Minibinder mutants against an HxlR family regulator

The target is an HxlR family DNA-binding transcriptional regulator from Chitinophaga arvensicola.

Target sequence: MITESLPDNEACAGSLKNMLDALSVINGKWKLALILCLVQSSKRFNEIQQEIPGISSRILAKELKDLELNDFIKRHVYPTTPVSIVYEATAYSRTLKNVIGELSTWGGQHREKIKASMRKQS

Starting binder sequence: SYEEEREEVLDIIETLMRVLSRIYSALEEEEEKGKGGKSKEKKKKIRAAMKILYKAYEEIKKNPDGDFLQVYFDALMQVLDILFSN

This is the structural model for those sequences.
Amino acid sequence: MITESLPDNEACAGSLKNMLDALSVINGKWKLALILCLVQSSKRFNEIQQEIPGISSRILAKELKDLELNDFIKRHVYPTTPVSIVYEATAYSRTLKNVIGELSTWGGQHREKIKASMRKQS
Amino acid sequence: SYEEEREEVLDIIETLMRVLSRIYSALEEEEEKGKGGKSKEKKKKIRAAMKILYKAYEEIKKNPDGDFLQVYFDALMQVLDILFSN
Repeated sequence: MITESLPDNEACAGSLKNMLDALSVINGKWKLALILCLVQSSKRFNEIQQEIPGISSRILAKELKDLELNDFIKRHVYPTTPVSIVYEATAYSRTLKNVIGELSTWGGQHREKIKASMRKQS
Repeated sequence: SYEEEREEVLDIIETLMRVLSRIYSALEEEEEKGKGGKSKEKKKKIRAAMKILYKAYEEIKKNPDGDFLQVYFDALMQVLDILFSN
């Protein structure tokens, strides 16, 4: 299964890890929930926590930091009294729709092609 | 394992439905305050997304040997298409 065509240098291994890390957003319940929550409107920490039942403050802080490091959200500091910290989904997060859509479309088309081949066209 | 992954996907779908339900409630409060110029449109989108997630959840639960990842990704694509359209 593993072939000589797979890159074995550190740069290629790093690229694969980065891709798998990005895809983890698709499989994780907290990160997807956070993105959906923030796409609707920018929110403060406590507002986010109220919209995601069962998330602890510790987990929420960790997940927001991970999403920020991956550029799926931005943290804004506004000069209000007291200072406001607001989280917002970035335009980059919207690219996840395209990735998920392509995977779903290709998988469905592939499955239909295999089903049709097994039925011998009728 | 397959069963652990299937249960994780069900947990994700349930979590997303609960999040959307909370957002829906917040939009209803905005409408009652007269601030909801776009709240009606957003509520329709959220209701459609929740219906899609519910159907996917039920399909996966009913078919323990089914292709739960395909069902999940199909549903997620539709949900994101609806919710990211603005």

Every structure and binding outcome here is a computed prediction, with no measured affinity behind it.

1. With D74T and L76F, the binder is predicted to grip the target worse than the starting design. In the binder's third helix, D74 hydrogen-bonds to target S104, and L76 rests against target L32 and I100. The mutant has no reliable bound structure, so new contacts cannot be read. Threonine may lose the hydrogen bond or phenylalanine may crowd the site, but the two effects cannot be separated.

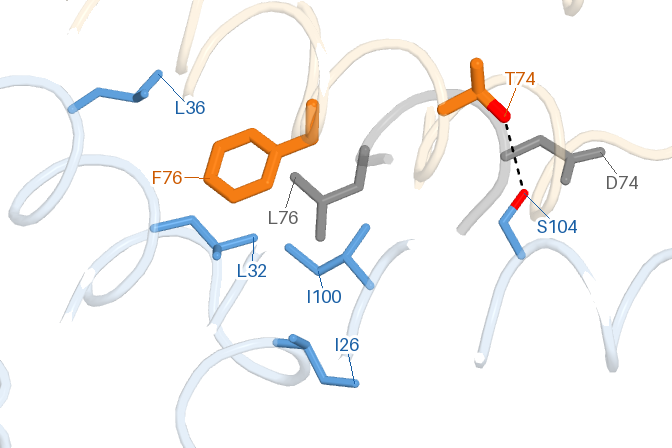
Binder replacements D74T and L76F near target L32, I100 and S104, with old side chains gray, new ones orange and target residues blue. Throughout, dashed lines are the polar contacts of just the one model drawn; the text goes by what most predictions agree on, which may be fewer bonds.

2. For the L76S mutant, the predicted verdict is an equivalent binder. Serine keeps the contact with target I100 and gives up target L32, which binder L80 now reaches. That compensation may explain why a small polar residue is tolerated on this hydrophobic patch. The starting design remains the running best.

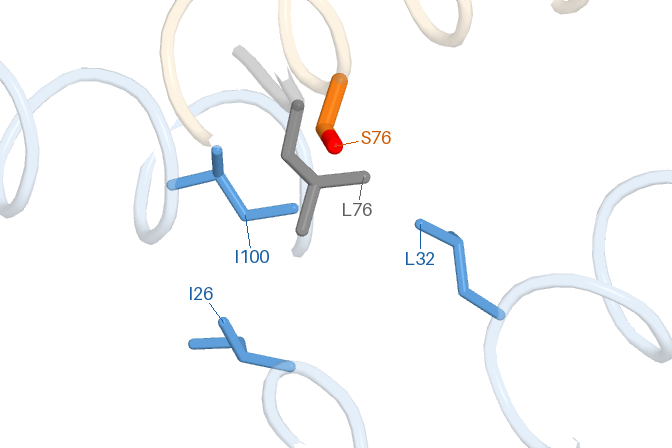
Binder L76S with target I26, L32 and I100.

3. With L76F and D81N in place, the binder appears to underperform the running best in the model. The ring at 76 keeps target L32 and I100 and adds L36, while neutral N81 trades a salt bridge to target K97 for a hydrogen bond. Binder I12 also loses target G28. Both mutants carrying F76 fare worse, which hints at too much bulk, though neither tests it alone.

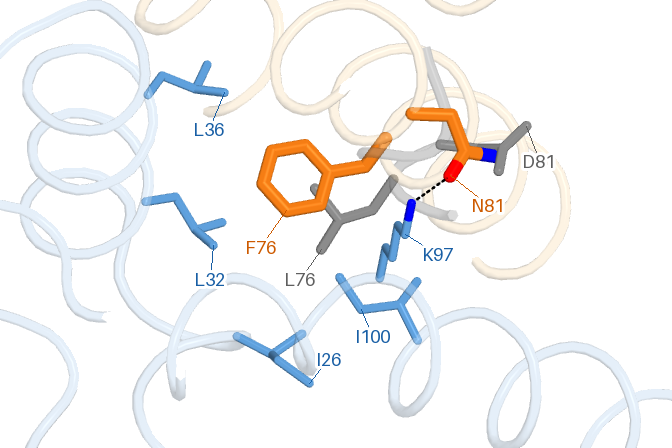
Binder L76F and D81N with target L32, L36, K97 and I100.

4. This mutant carries I12L and Y72E, and is predicted to bind less well than the running best. Binder I12, in the first helix, lies against the target's G28–K29 loop, and Y72, in the third, just brushes target I26 and L32. No dependable pose emerges for the mutant. A charge beside those hydrophobic residues could be costly, as could the altered branching at 12.

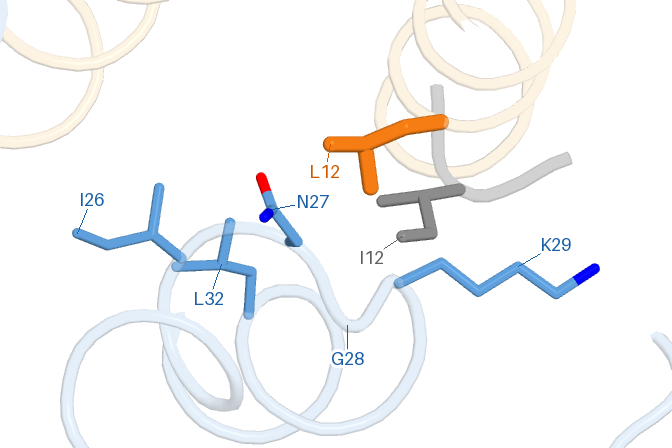
Binder I12L with target N27, G28 and K29.

5. With E8L and Q70E, the binder is expected to hold the target less tightly. Binder E8 only grazes target N27, whereas Q70 hydrogen-bonds to the backbone of target S104. Glutamate cannot donate a hydrogen bond to a backbone carbonyl as glutamine can. That is a possible cause, but the mutant's placement is uncertain and E8L may contribute.

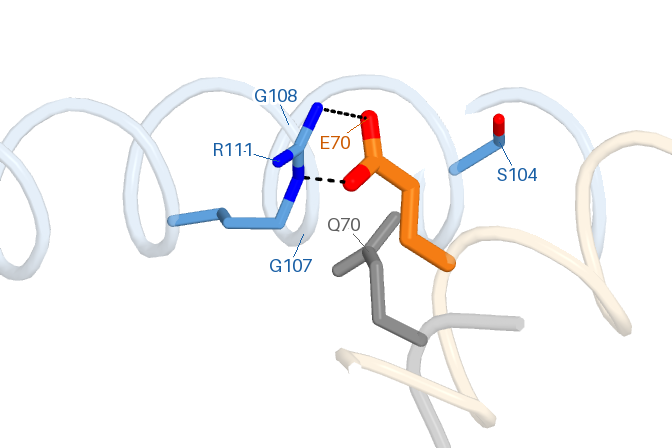
Binder Q70E with target S104, G107, G108 and R111.

6. For the F73L mutant, the computed verdict is an improved binder. Phenylalanine at this third-helix position touches target I26 and S104, while leucine sits against L103 and S104. The smaller hydrophobic side chain probably fits the target helix more comfortably. Elsewhere, binder K42 in the second helix gains a hydrogen bond to the backbone of target Q40, and binder L16 loses target L36. F73L is carried forward in the new running best.

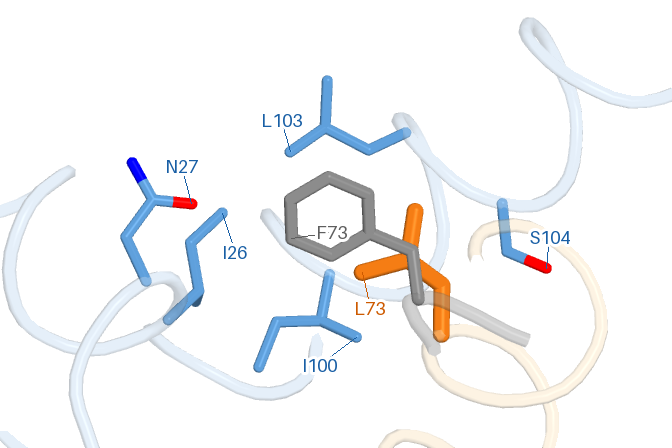
Binder F73L with target I26, L103 and S104.

7. With L80Y in place, the binder appears to fall short of the running best in predicted binding. Leucine in the third helix contacts target K97, and tyrosine extends this to L32, L36 and I100, while binder I12 loses target G28. More contact is not necessarily a better fit. The ring may wedge the surfaces apart or put its hydroxyl in hydrophobic surroundings.

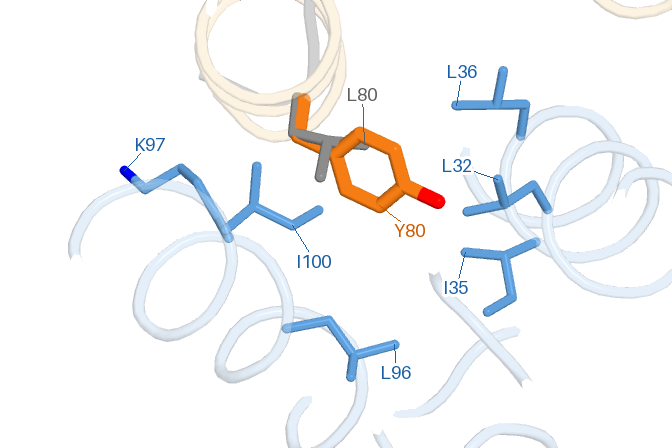
Binder L80Y with target L32, L36, K97 and I100.

8. This mutant carries R22D and D67W, and is predicted to bind far more weakly than the running best. Binder R22, in the first helix, hydrogen-bonds to the backbone of target Q50 and lies along E51 and P53. D67, in a binder loop, forms a salt bridge with target R111. The mutant cannot be placed with confidence. Chemically, aspartate at 22 brings a like charge toward target E51, and tryptophan at 67 cannot form the salt bridge, so either could be responsible.

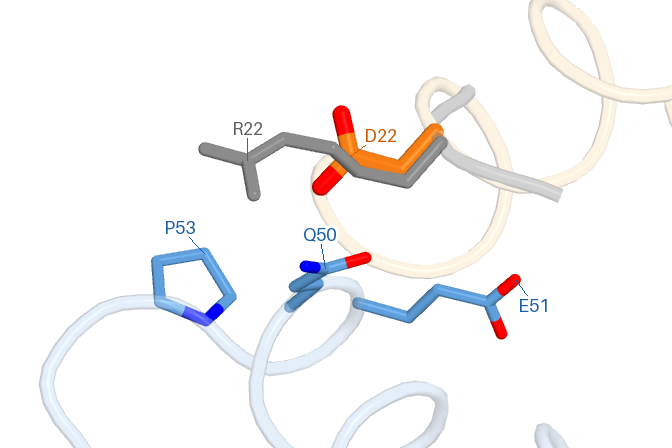
Binder R22D with target Q50, E51 and P53.

9. With I12V and Q70R, the modelled grip on the target is worse. The shorter valine keeps target K29 but loses G28. In the running best, Q70 hydrogen-bonds to the side chain of target S104 and the backbone of S104 and G108, whereas arginine only skims these residues. Binder L16, L73 and F84 gain contacts, apparently too little to offset the losses at 12 and 70.

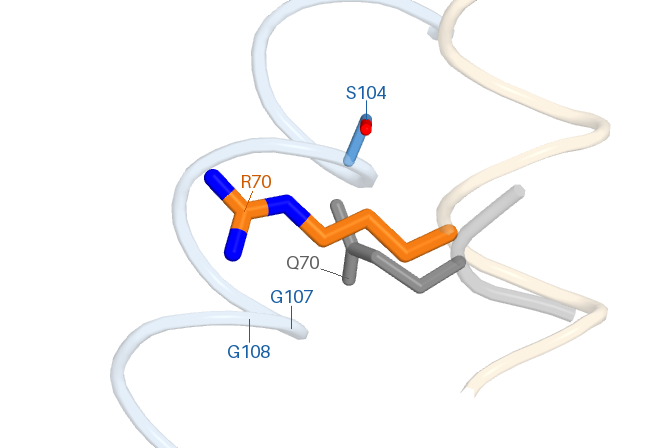
Binder Q70R with target S104, G107 and G108.

10. For the V19A and M77K mutant, the predicted verdict is a greatly improved binder. Valine in the first helix presses on target I52, while alanine only lightly touches A33, E51, I52 and P53. In the third helix, lysine keeps methionine's contact with target G101 and adds S104. Binder D11 gains packing with target K29, T15 reaches target W30, and I12 shifts from target K29 to N27. Binder Q70 loses its side-chain bond to target S104, and D81 its salt bridge to target K97. Less bulk at 19 may let the first helix settle, and a polar residue may suit 77, but neither replacement is isolated. Both are carried forward in the new running best.

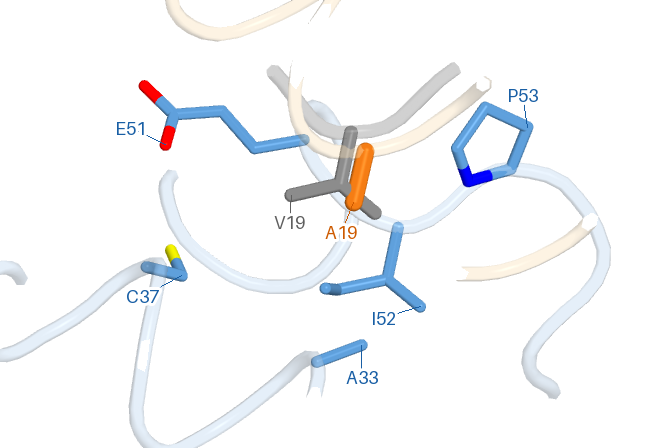
Binder V19A with target A33, E51, I52 and P53.

11. With L16M in place, the binder appears to match the running best in predicted binding. Methionine keeps this first-helix position's contacts with target L32 and A33 and adds L36. Binder F84 exchanges target L36 for I35, binder I23 gains target E51, and binder L80 loses target I100. The hydrophobic packing seems merely redistributed, and L16 stays.

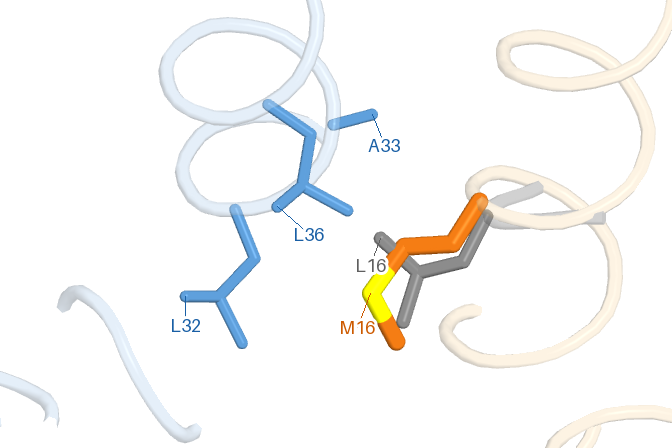
Binder L16M with target L32, A33 and L36.

12. This mutant carries R22V and L80F, and is computed to fall far below the running best in binding. Valine still touches target E51 and P53 but cannot make arginine's hydrogen bond to the Q50 backbone. Phenylalanine adds target L32 and L36 to leucine's K97 and I100, much as tyrosine does, and binder F84 loses target K97. The missing bond and a crowding ring may both matter.

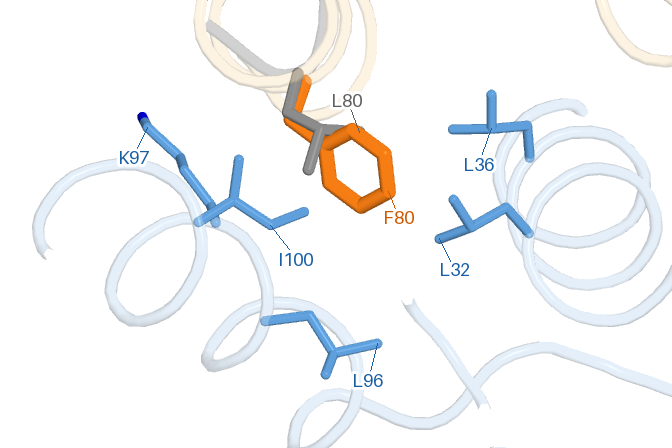
Binder L80F with target L32, L36, K97 and I100.

13. With I12N and A19K, the binder is predicted to grip the target far worse. Binder I12 lies against target N27 and G28, and A19 sits lightly beside target A33 and E51–P53. The mutant yields no trustworthy complex. A long, charged lysine may not fit where alanine does, and asparagine removes hydrophobic surface at 12, but their shares are unknown.

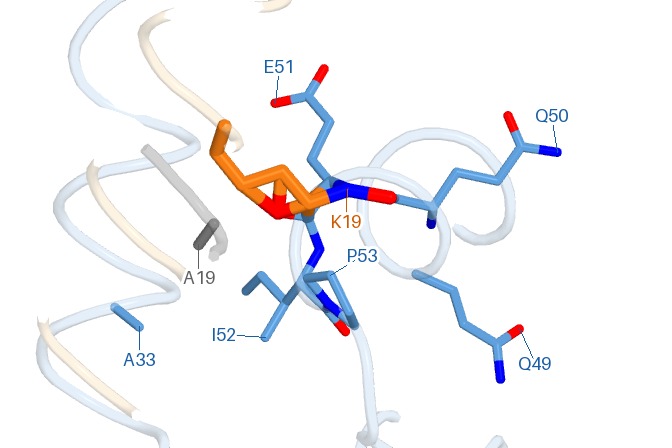
Binder A19K with target A33, E51, I52 and P53.

14. For the R22Q and F84A mutant, the predicted verdict is a severely impaired binder. Glutamine stays against target E51 and P53 but misses the Q50 backbone. Alanine, near the end of the third helix, keeps the backbone hydrogen bond to target R94 but loses the ring's packing with L36, V39, R94 and K97. Both losses plausibly hurt, and a restored bond from binder Q70 to target S104 does not rescue the mutant.

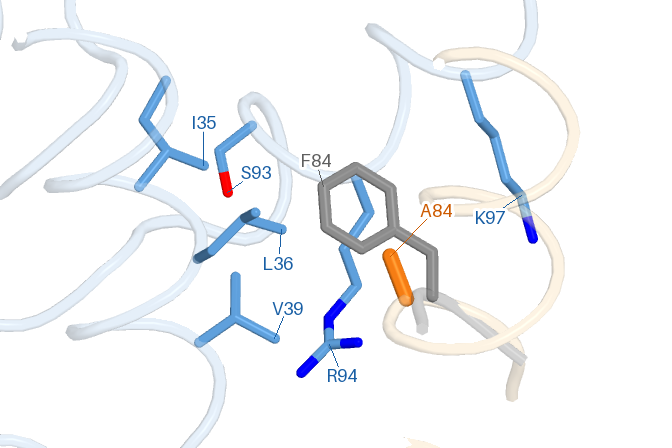
Binder F84A with target L36, V39, R94 and K97.

15. With K77N in place, the binder appears to equal the running best in the model. Asparagine keeps target G101 and loses S104, so neither lysine's charge nor its reach seems essential. The gain in mutant 10 may therefore come from V19A, from removing methionine, or from both. K77 is retained.

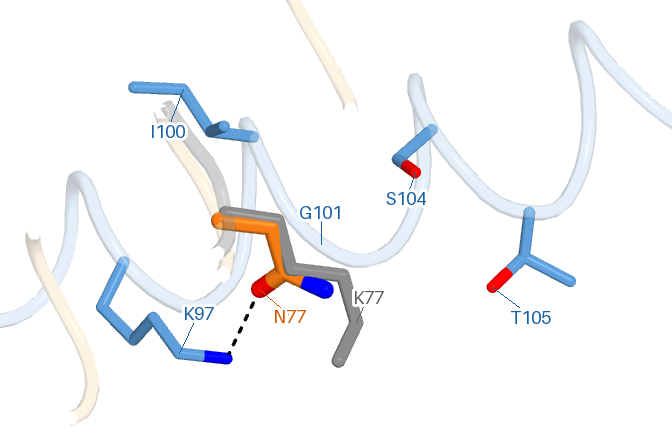
Binder K77N with target G101 and S104.

16. This mutant carries T15I and L73F, and is predicted to bind far worse than the running best. Isoleucine keeps target W30 and adds K29, while binder D11 loses its packing and salt bridge with that lysine. Phenylalanine adds target I26 and I100 to L103 and S104, while binder Y72 loses its hydrogen bond to the target I26 backbone. Each larger side chain may displace a polar neighbor. Mutant 6 supports a cost for F73, but the share due to T15I is unknown.

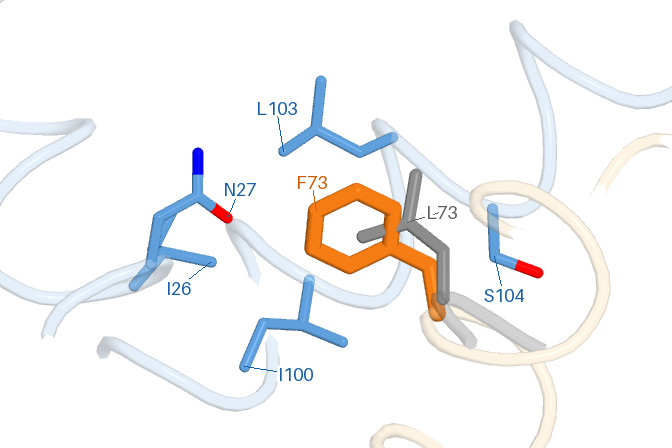
Binder L73F with target I26, I100, L103 and S104.

The best design overall is mutant 10, which carries V19A, F73L and M77K. It has a confidently modelled interface and is predicted to bind far better than the start.

Final binder sequence: SYEEEREEVLDIIETLMRALSRIYSALEEEEEKGKGGKSKEKKKKIRAAMKILYKAYEEIKKNPDGDFLQVYLDALKQVLDILFSN

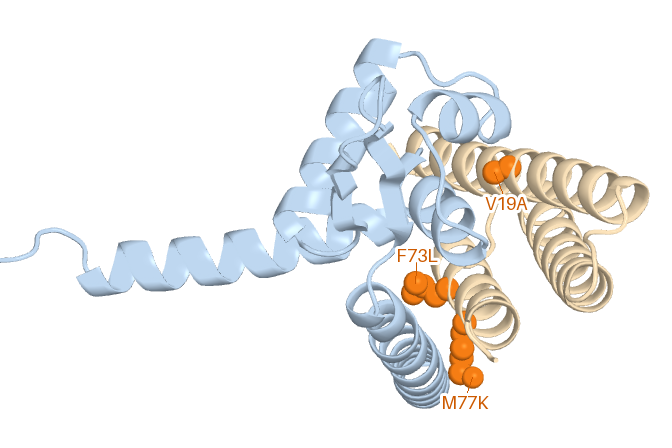
The whole final complex, with the target pale blue, the binder pale orange and side chains that differ from the start as orange spheres.

Against this target, the predictions favor well-fitted hydrophobic side chains on the binder's first and third helices, flanked by polar contacts. Leucine is preferred to an aromatic at binder 73, facing target L103 and S104, and at 80, facing target K97 and I100. Binder 16 accepts leucine or methionine against target L32 and A33. Binder 76 accepts leucine or serine, with phenylalanine suspect. The ring of binder F84 appears worth keeping against target L36 and V39. The best results have alanine at binder 19, near target I52, and a polar lysine or asparagine at 77, near target G101.

The predictions also favor retaining binder R22 for the target Q50 backbone, Q70 and D74 for target S104, I12 for target N27 and G28, and the acidic D11 and D67 for target K29 and R111. That evidence comes from contacts and paired replacements, so the individual contributions are uncertain. Avoid adding bulk just to touch more of the target, especially where it costs a hydrogen bond or salt bridge.